Engineer: A lone tyrosine sits beside an acidic helix on our target, a bacterial ribbon-helix-helix domain-containing protein. The binder is an antibody Fv.

Target: MEKRSVSLAGHRTSVALEPEFWQAIDEIAAERGVSLAGLIAEIDRSRDETNLASALRLMVLARYRPSPGTGD

Starting design: VH: QVQLVQSGAEVKKPGASVKVSCKAFGYTFTKYSIHWVRQAPGQGLEWVGWIPTFLGNARYAQKFQGRVTMTRDTSISTAYMELSRLRSDDTAVYYCARSFSKDGSIYLDYWGQGTMVTVSS VL: DIQMTQSPSSVSASVGDRVTIACQASQSISNYLNWYQQRPGKAPQLLIYKASTLQSGVPSRFSGSGSGTDFTLTINSLQPEDFATYYCQQSHKSPFTFGGGTKLEIK

Backbone model:
């Protein structure tokens, strides 16, 4: 588990994820041209009562979930 | 000690394909993505694409989409770039590089020695 | 794609001089800007990431500054081993494009 601190709406929040998930999240942010904090803030705003770490893992799963013939 | 070792120089005819390998040493291969960057003789650096080594789903610059395939074999810590339908302007040194990512910042901290690919009739 | 424009394309300077190399992005890249040094016949090496952070082992005579669209690399007290080509690269949005390079010649 690797912890990262991010500023969300002016408050520092700590998120712990496996290093492989952080690699994927950094890469998703760069694919979209947004900051890491901006991506996490978007996920934080859009999640319901799901824990933030879980919401981030689900984003990674959805982004890399195989689709036959496309790899998206 | 981090090291990336690439396969040897290749000479190809137009229309052929080339597959370059990049073997990683001295770190946990699946924790870092591999980028491929090329440099035509006397020219600057051109980003070709990257592959997340854990998940293996590569992304390519639009210029190479449809001609390039990037793969990896985690059991031997090796990344591959295959470029097909070669033409003379594909002549370049092809580098692999490890990306470090932290807090959304991505940078290429270790580079392979380069592989010269020459495309001539 | 984000285009990176470096200036000058080449520069001649003497040992001990201060040299400044500019890099301009076609749109804001925040501070996601890297600098690489490439000596003749060698692979590039990382000098600076996040616009101003020196990579481990890089001499303190190298510094970087800027954010948004305008960035600079400065070499204070130029040394003979600094004779190389320098590239900027944005890492804000894929594809992670490079500048055209600046060749530093020591005279």
């Amino acid at each position: 588990m690797e912890k990262r601190s991010v500023s969300l709406a002016g408050h520092r929040t700590s998120v712990a994820l496996e290093p492989e998930f952080w690699q994927a999240i950094d890469e998703i942010a760069a694919e979209r041209g947004v900051s890491l904090a901006g991506l996490i803030a978007e996920i934080d705003r859009s999640r319901d009562e799901t824990n933030l770490a879980s919401a981030l893992r689900l984003m990674v799963l959805a982004r890399y979930r195989p689709s036959p013939g496309t790899g998206d | 000690q981090v090291q990336l070792v690439q396969s040897g120089a290749e000479v190809k005819k137009p229309g052929a394909s080339v597959k370059v390998s990049c073997k990683a040493f001295g770190y946990t291969f699946t924790k870092y993505s591999i980028h491929w960057v090329r440099q035509a003789p006397g020219q600057g650096l051109e980003w070709v694409g990257w592959i997340p080594t854990f998940l293996g789903n590569a992304r390519y610059a639009q210029k190479f989409q449809g001609r390039v395939t990037m793969t990896r074999d985690t059991s031997i810590s090796t990344a591959y770039m295959e470029l097909s339908r070669l033409r003379s302007d594909d002549t370049a040194v092809y580098y692999c590089a490890r990306s470090f990512s932290k807090d959304g910042s991505i940078y290429l901290d270790y580079w392979g020695q380069g592989t010269m690919v020459t495309v001539s009739s | 794609d984000i285009q990176m424009t470096q200036s000058p394309s080449s520069v001649s300077a003497s040992v001990g001089d201060r040299v400044t190399i500019a890099c301009q992005a076609s749109q804001s890249i925040s501070n996601y800007l890297n600098w690489y040094q490439q000596r003749p016949g060698k692979a590039p090496q990382l000098l600076i990431y996040k616009a101003s952070t020196l990579q481990s082992g890089v001499p303190s005579r190298f510094s970087g500054s800027g954010s948004g669209t305008d960035f600079t690399l400065t070499i204070n007290s130029l040394q003979p081993e600094d004779f190389a080509t320098y590239y900027c690269q944005q890492s804000h949005k894929s594809p992670f494009t490079f500048g055209g390079g600046t060749k530093l010649e020591i005279k």

Analyst: Every structure and binding outcome here is computed, and none comes from an assay. Binder residues carry HC or LC, for heavy or light chain; the others are the target's. Numbering is sequential along each chain. Each candidate builds on, and is compared with, the best design so far, called the reference.

Engineer: Tell me if HC I106->H, in CDR-H3, compromises binding.

Analyst: No, predicted binding is intact, and the reference stays. The isoleucine rests against E27. The histidine variant cannot be placed reliably, so its tolerance is unexplained.

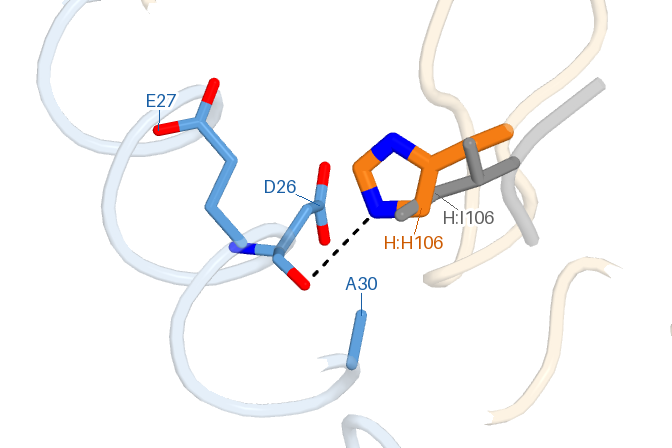
HC I106->H near D26, E27 and A30, with the old side chain gray, the new orange and target residues blue. Here and below, any dashes link polar atoms that lie close in one sampled model; the description keeps to bonds found in a majority of the models.

Engineer: True or false: HC D103->E, in CDR-H3, would boost affinity.

Analyst: False; predicted affinity stays level, so the aspartate remains. It only grazes R4, D26 and L36. Glutamate's placement is uncertain, but keeping the charge at a marginal contact plausibly changes little.

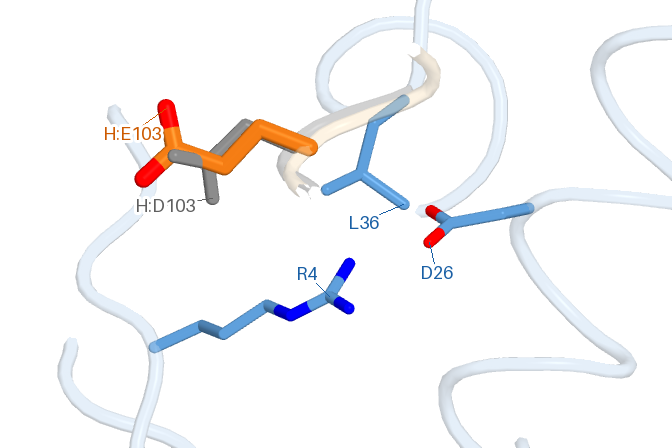
HC D103->E with target R4, D26 and L36.

Engineer: By your best estimate, does HC K31->R/P52->H/Y107->L, one substitution per heavy-chain CDR, strengthen, weaken or preserve binding?

Analyst: Strengthens, by this estimate, and it becomes the reference. HC K31 and HC P52 hardly reach the target, whereas HC R31 forms a salt bridge with E20, and HC H52 hydrogen-bonds to E20's backbone and meets A24. HC 107 makes no lasting contact either way, and HC G104 loses its backbone bond to D26. The new contacts probably help, though no substitution is isolated.

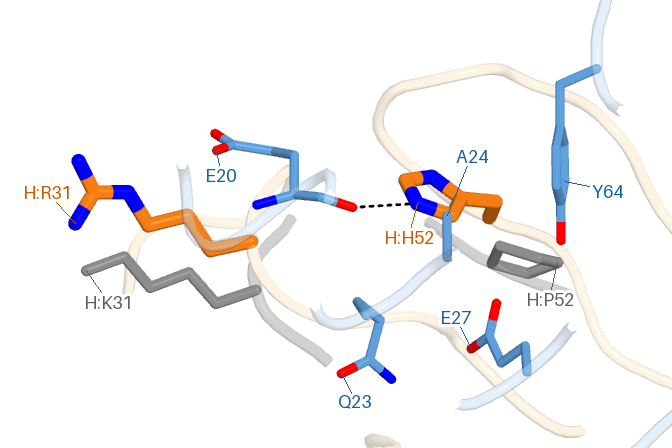
HC K31->R/P52->H with target E20, Q23 and A24.

Engineer: What consequence does HC F54->R/HC R59->D/LC H92->S, in CDR-H2 and CDR-L3, have?

Analyst: Predicted binding becomes far weaker. In the reference, HC F54 leans on E20, HC R59 pairs with E31, and LC H92 bonds to G33's backbone. No dependable structure emerges; aspartate might repel E31, but the blame cannot be divided.

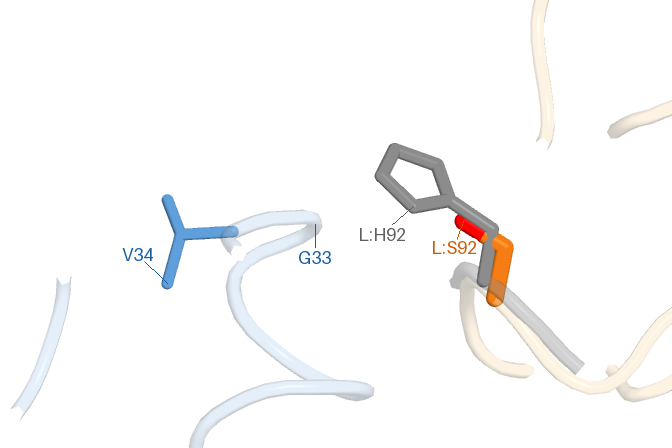
LC H92->S with target G33 and V34.

Engineer: How would you describe the impact of HC S99->R, in CDR-H3?

Analyst: Negative, most likely, in the prediction. The serine just brushes Q23. Arginine's position is unresolved, but it may be too bulky here despite the acids nearby.

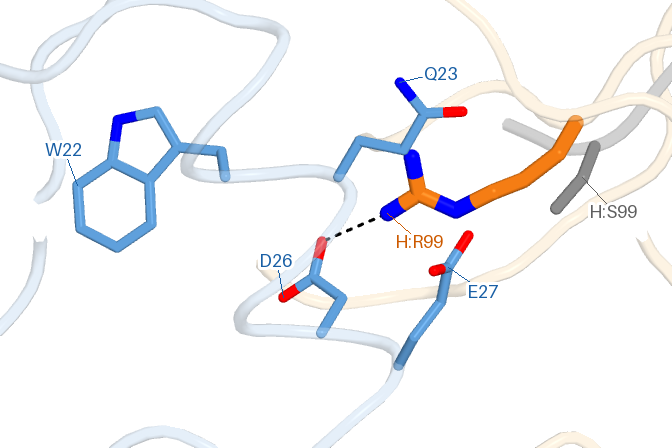
HC S99->R with target Q23, D26 and E27.

Engineer: Tell me if HC S101->I, in the same loop, compromises binding.

Analyst: Yes, predicted binding is severely compromised. The serine nestles against D26 and hydrogen-bonds to it. The new geometry is unclear, but isoleucine adds bulk and lacks the hydroxyl, and either could be costly.

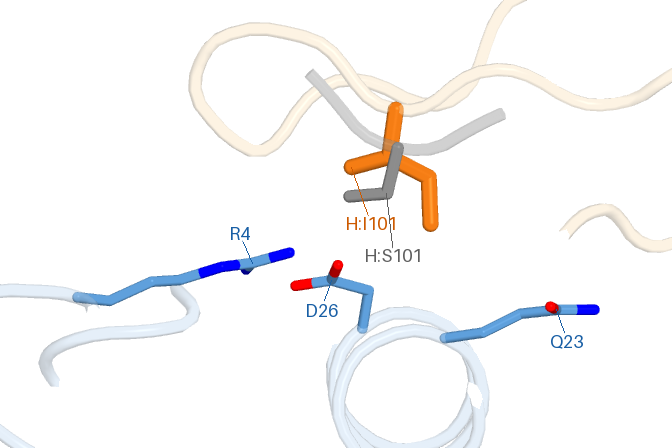
HC S101->I with target R4, Q23 and D26.

Engineer: True or false: HC S101->E/LC F96->L would boost affinity.

Analyst: False; predicted affinity falls sharply, with no trustworthy structure. Glutamate would replace a hydrogen-bond donor with a like charge beside D26. Shrinking LC F96, which touches A30 from CDR-L3, may also contribute.

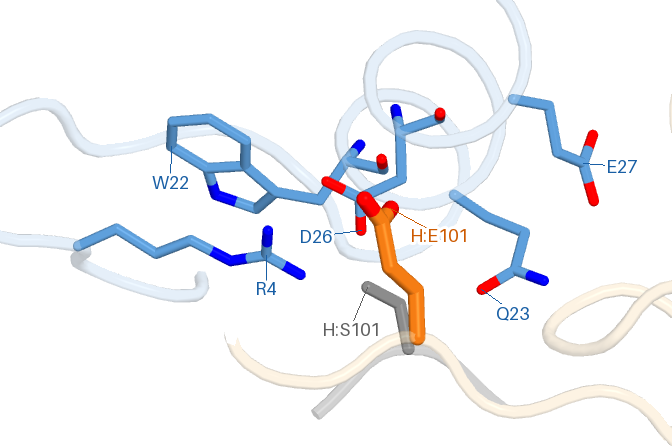
HC S101->E overlaid on the reference pose, with target Q23, D26 and E27.

Engineer: Would you estimate that HC S101->D/LC S94->T strengthens, weakens or preserves binding?

Analyst: Weakens greatly, by this estimate. The new contacts are unknown, but again an acid would face D26. LC S94, in CDR-L3, bonds backbone to backbone with A30, which threonine could also do, so I suspect the aspartate.

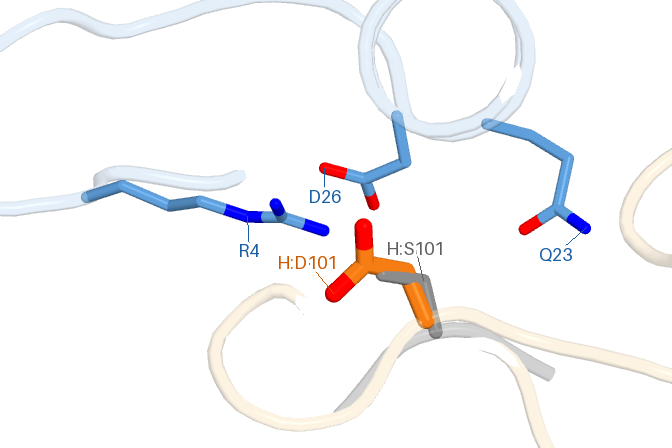
HC S101->D overlaid on the reference pose, with target R4, Q23 and D26.

Engineer: What consequence does HC S33->Y/R59->W have?

Analyst: Modelled binding becomes much weaker. HC S33, in CDR-H1, hydrogen-bonds to E27, and HC R59 forms a salt bridge with E31, though close to the positive R63. Neither aromatic can be located with confidence; together they may crowd the helix and break those bonds.

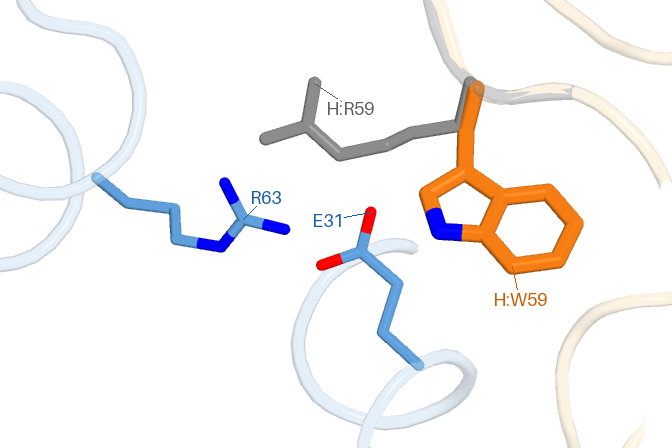
HC R59->W overlaid on the reference pose, with target E31 and R63.

Engineer: How would you describe the impact of HC S33->K?

Analyst: Strongly negative, the prediction suggests. Lysine could in principle pair with E27, the serine's partner, but no settled arrangement appears. Size probably matters more than charge here.

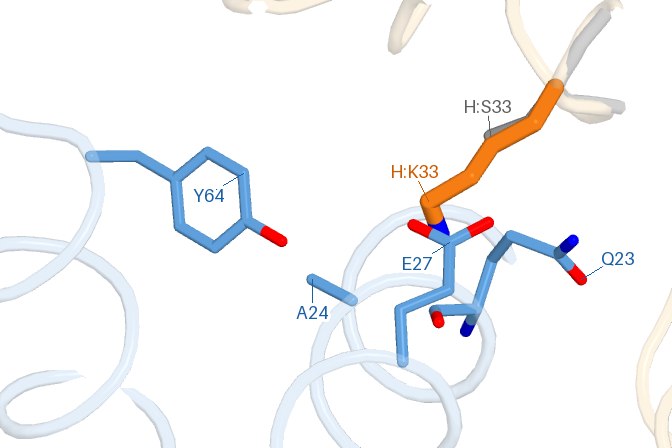
HC S33->K overlaid on the reference pose, with target Q23, A24 and E27.

Engineer: Tell me if HC S33->T/F54->N/L55->I compromises binding.

Analyst: No, computed binding is intact, and the reference stands. Threonine keeps the hydrogen bond to E27, and isoleucine, like leucine, touches Y64. Asparagine gives up the E20 contact, and HC H52 lets go of E20 and A24. Perhaps in compensation, HC R31 settles against E20 and HC G104 regains its bond to D26.

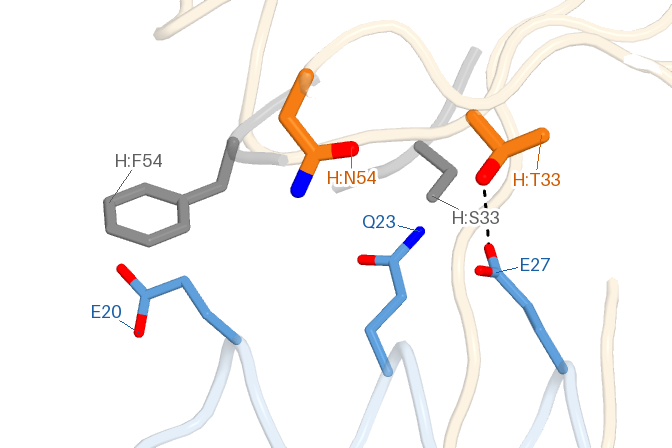
HC S33->T/F54->N with target E20, Q23 and E27.

Engineer: True or false: HC N57->S, in CDR-H2, would boost affinity.

Analyst: False; expected affinity stays level, and asparagine is kept. Both side chains lie against Y64, which apparently accepts either small polar neighbour.

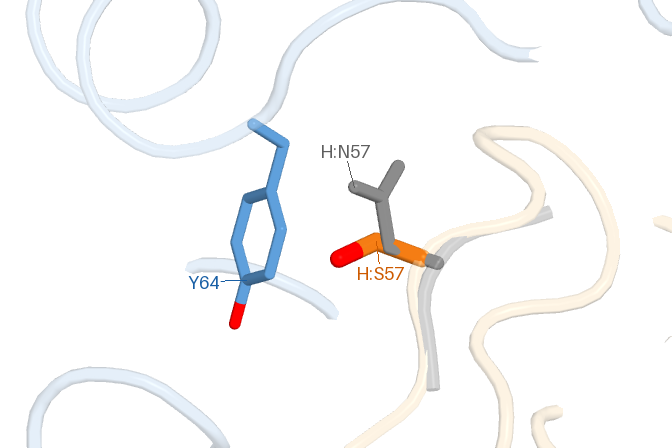
HC N57->S with target Y64.

Engineer: What is your estimate for HC L55->F, also in CDR-H2: does it strengthen, weaken or preserve binding?

Analyst: Strengthens greatly, by this estimate, giving a new reference. Leucine reaches only Y64, while phenylalanine contacts F21, V60, L61 and Y64. The larger, flat ring seems to fill a hydrophobic patch between two helices, shielding it from water. HC H52 also gains contact with Y64, and HC S101 a hydrogen bond to Q23.

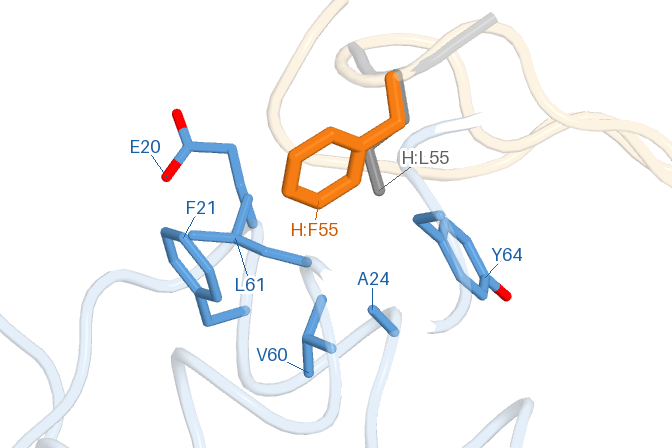
HC L55->F with target F21, V60, L61 and Y64.

Engineer: What consequence does HC S33->Q have?

Analyst: Predicted binding becomes far weaker. Glutamine still hydrogen-bonds to E27 and now presses against it, but the serine's contact with Q23 goes, and HC F55 loses L61. The longer side chain may nudge the surfaces out of register, so keeping a hydrogen bond is not enough.

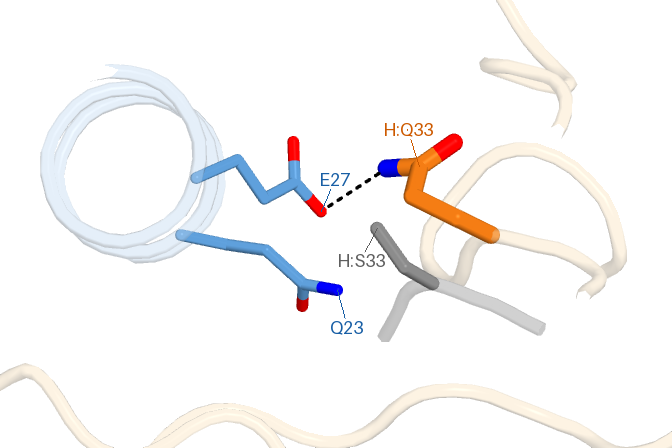
HC S33->Q with target Q23 and E27.

Engineer: How would you describe the impact of HC I106->K?

Analyst: Most likely negative, as modelled. Isoleucine lies across D26 and E27, whereas lysine only skims D26 and A30, forming no salt bridge. Contacts elsewhere shift both ways: Q23 gains bonds to the CDR-H1 backbone but loses one to HC S99, and HC W50 leaves E31. Close fit seems more useful here than an opposite charge.

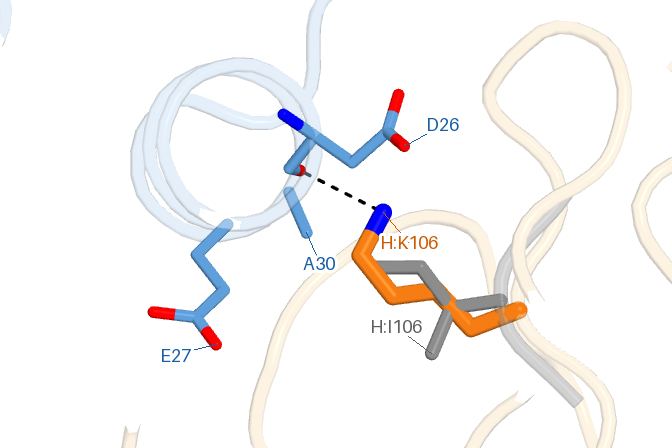
HC I106->K with target D26, E27 and A30.

Engineer: Tell me if HC D103->S/LC S94->V compromises binding.

Analyst: It doesn't; it is predicted to strengthen it, and both are kept. Valine retains the backbone bond to A30 and adds packing against A30 and E31, while LC H92 gains V34. HC S103 grazes R4 and L36, where the aspartate has no stable contact. The added packing may help, as may removing an acid near an acidic surface; their shares are unknown.

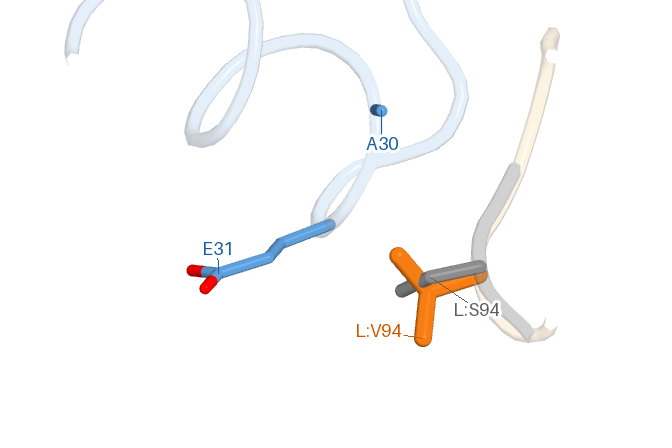
LC S94->V with target A30 and E31.

Engineer: Which design is best overall?

Analyst: The one carrying HC K31->R/P52->H/L55->F/D103->S/Y107->L and LC S94->V. It is predicted to bind far better than the start, with a confidently modelled interface.

Final design: VH: QVQLVQSGAEVKKPGASVKVSCKAFGYTFTRYSIHWVRQAPGQGLEWVGWIHTFFGNARYAQKFQGRVTMTRDTSISTAYMELSRLRSDDTAVYYCARSFSKSGSILLDYWGQGTMVTVSS VL: DIQMTQSPSSVSASVGDRVTIACQASQSISNYLNWYQQRPGKAPQLLIYKASTLQSGVPSRFSGSGSGTDFTLTINSLQPEDFATYYCQQSHKVPFTFGGGTKLEIK

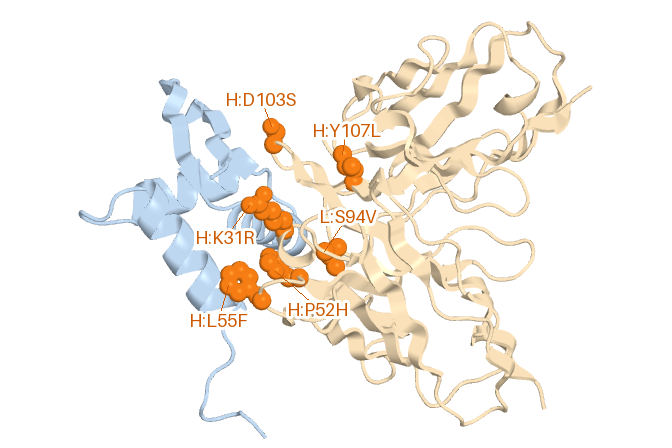
The final complex, with the target pale blue, the binder pale orange and substituted side chains as orange spheres.

Engineer: What does this target want from a binder?

Analyst: The predictions favor phenylalanine at HC 55, against F21, V60, L61 and Y64, the clearest single gain. Along the acidic helix they favor small hydroxyl side chains: serine or perhaps threonine at HC 33 for E27, and serine at HC 101 for Q23 and D26. HC W50 and HC I106 supply packing, and HC R59 pairs with E31. HC R31 and HC H52 near the helix's start, and LC V94 at its end, are favored only as parts of combinations.

They argue against long side chains at HC 33, arginine at HC 99, isoleucine and probably acids at HC 101, and lysine at HC 106. Even on this acidic surface, a positive charge appears useful only where it fits.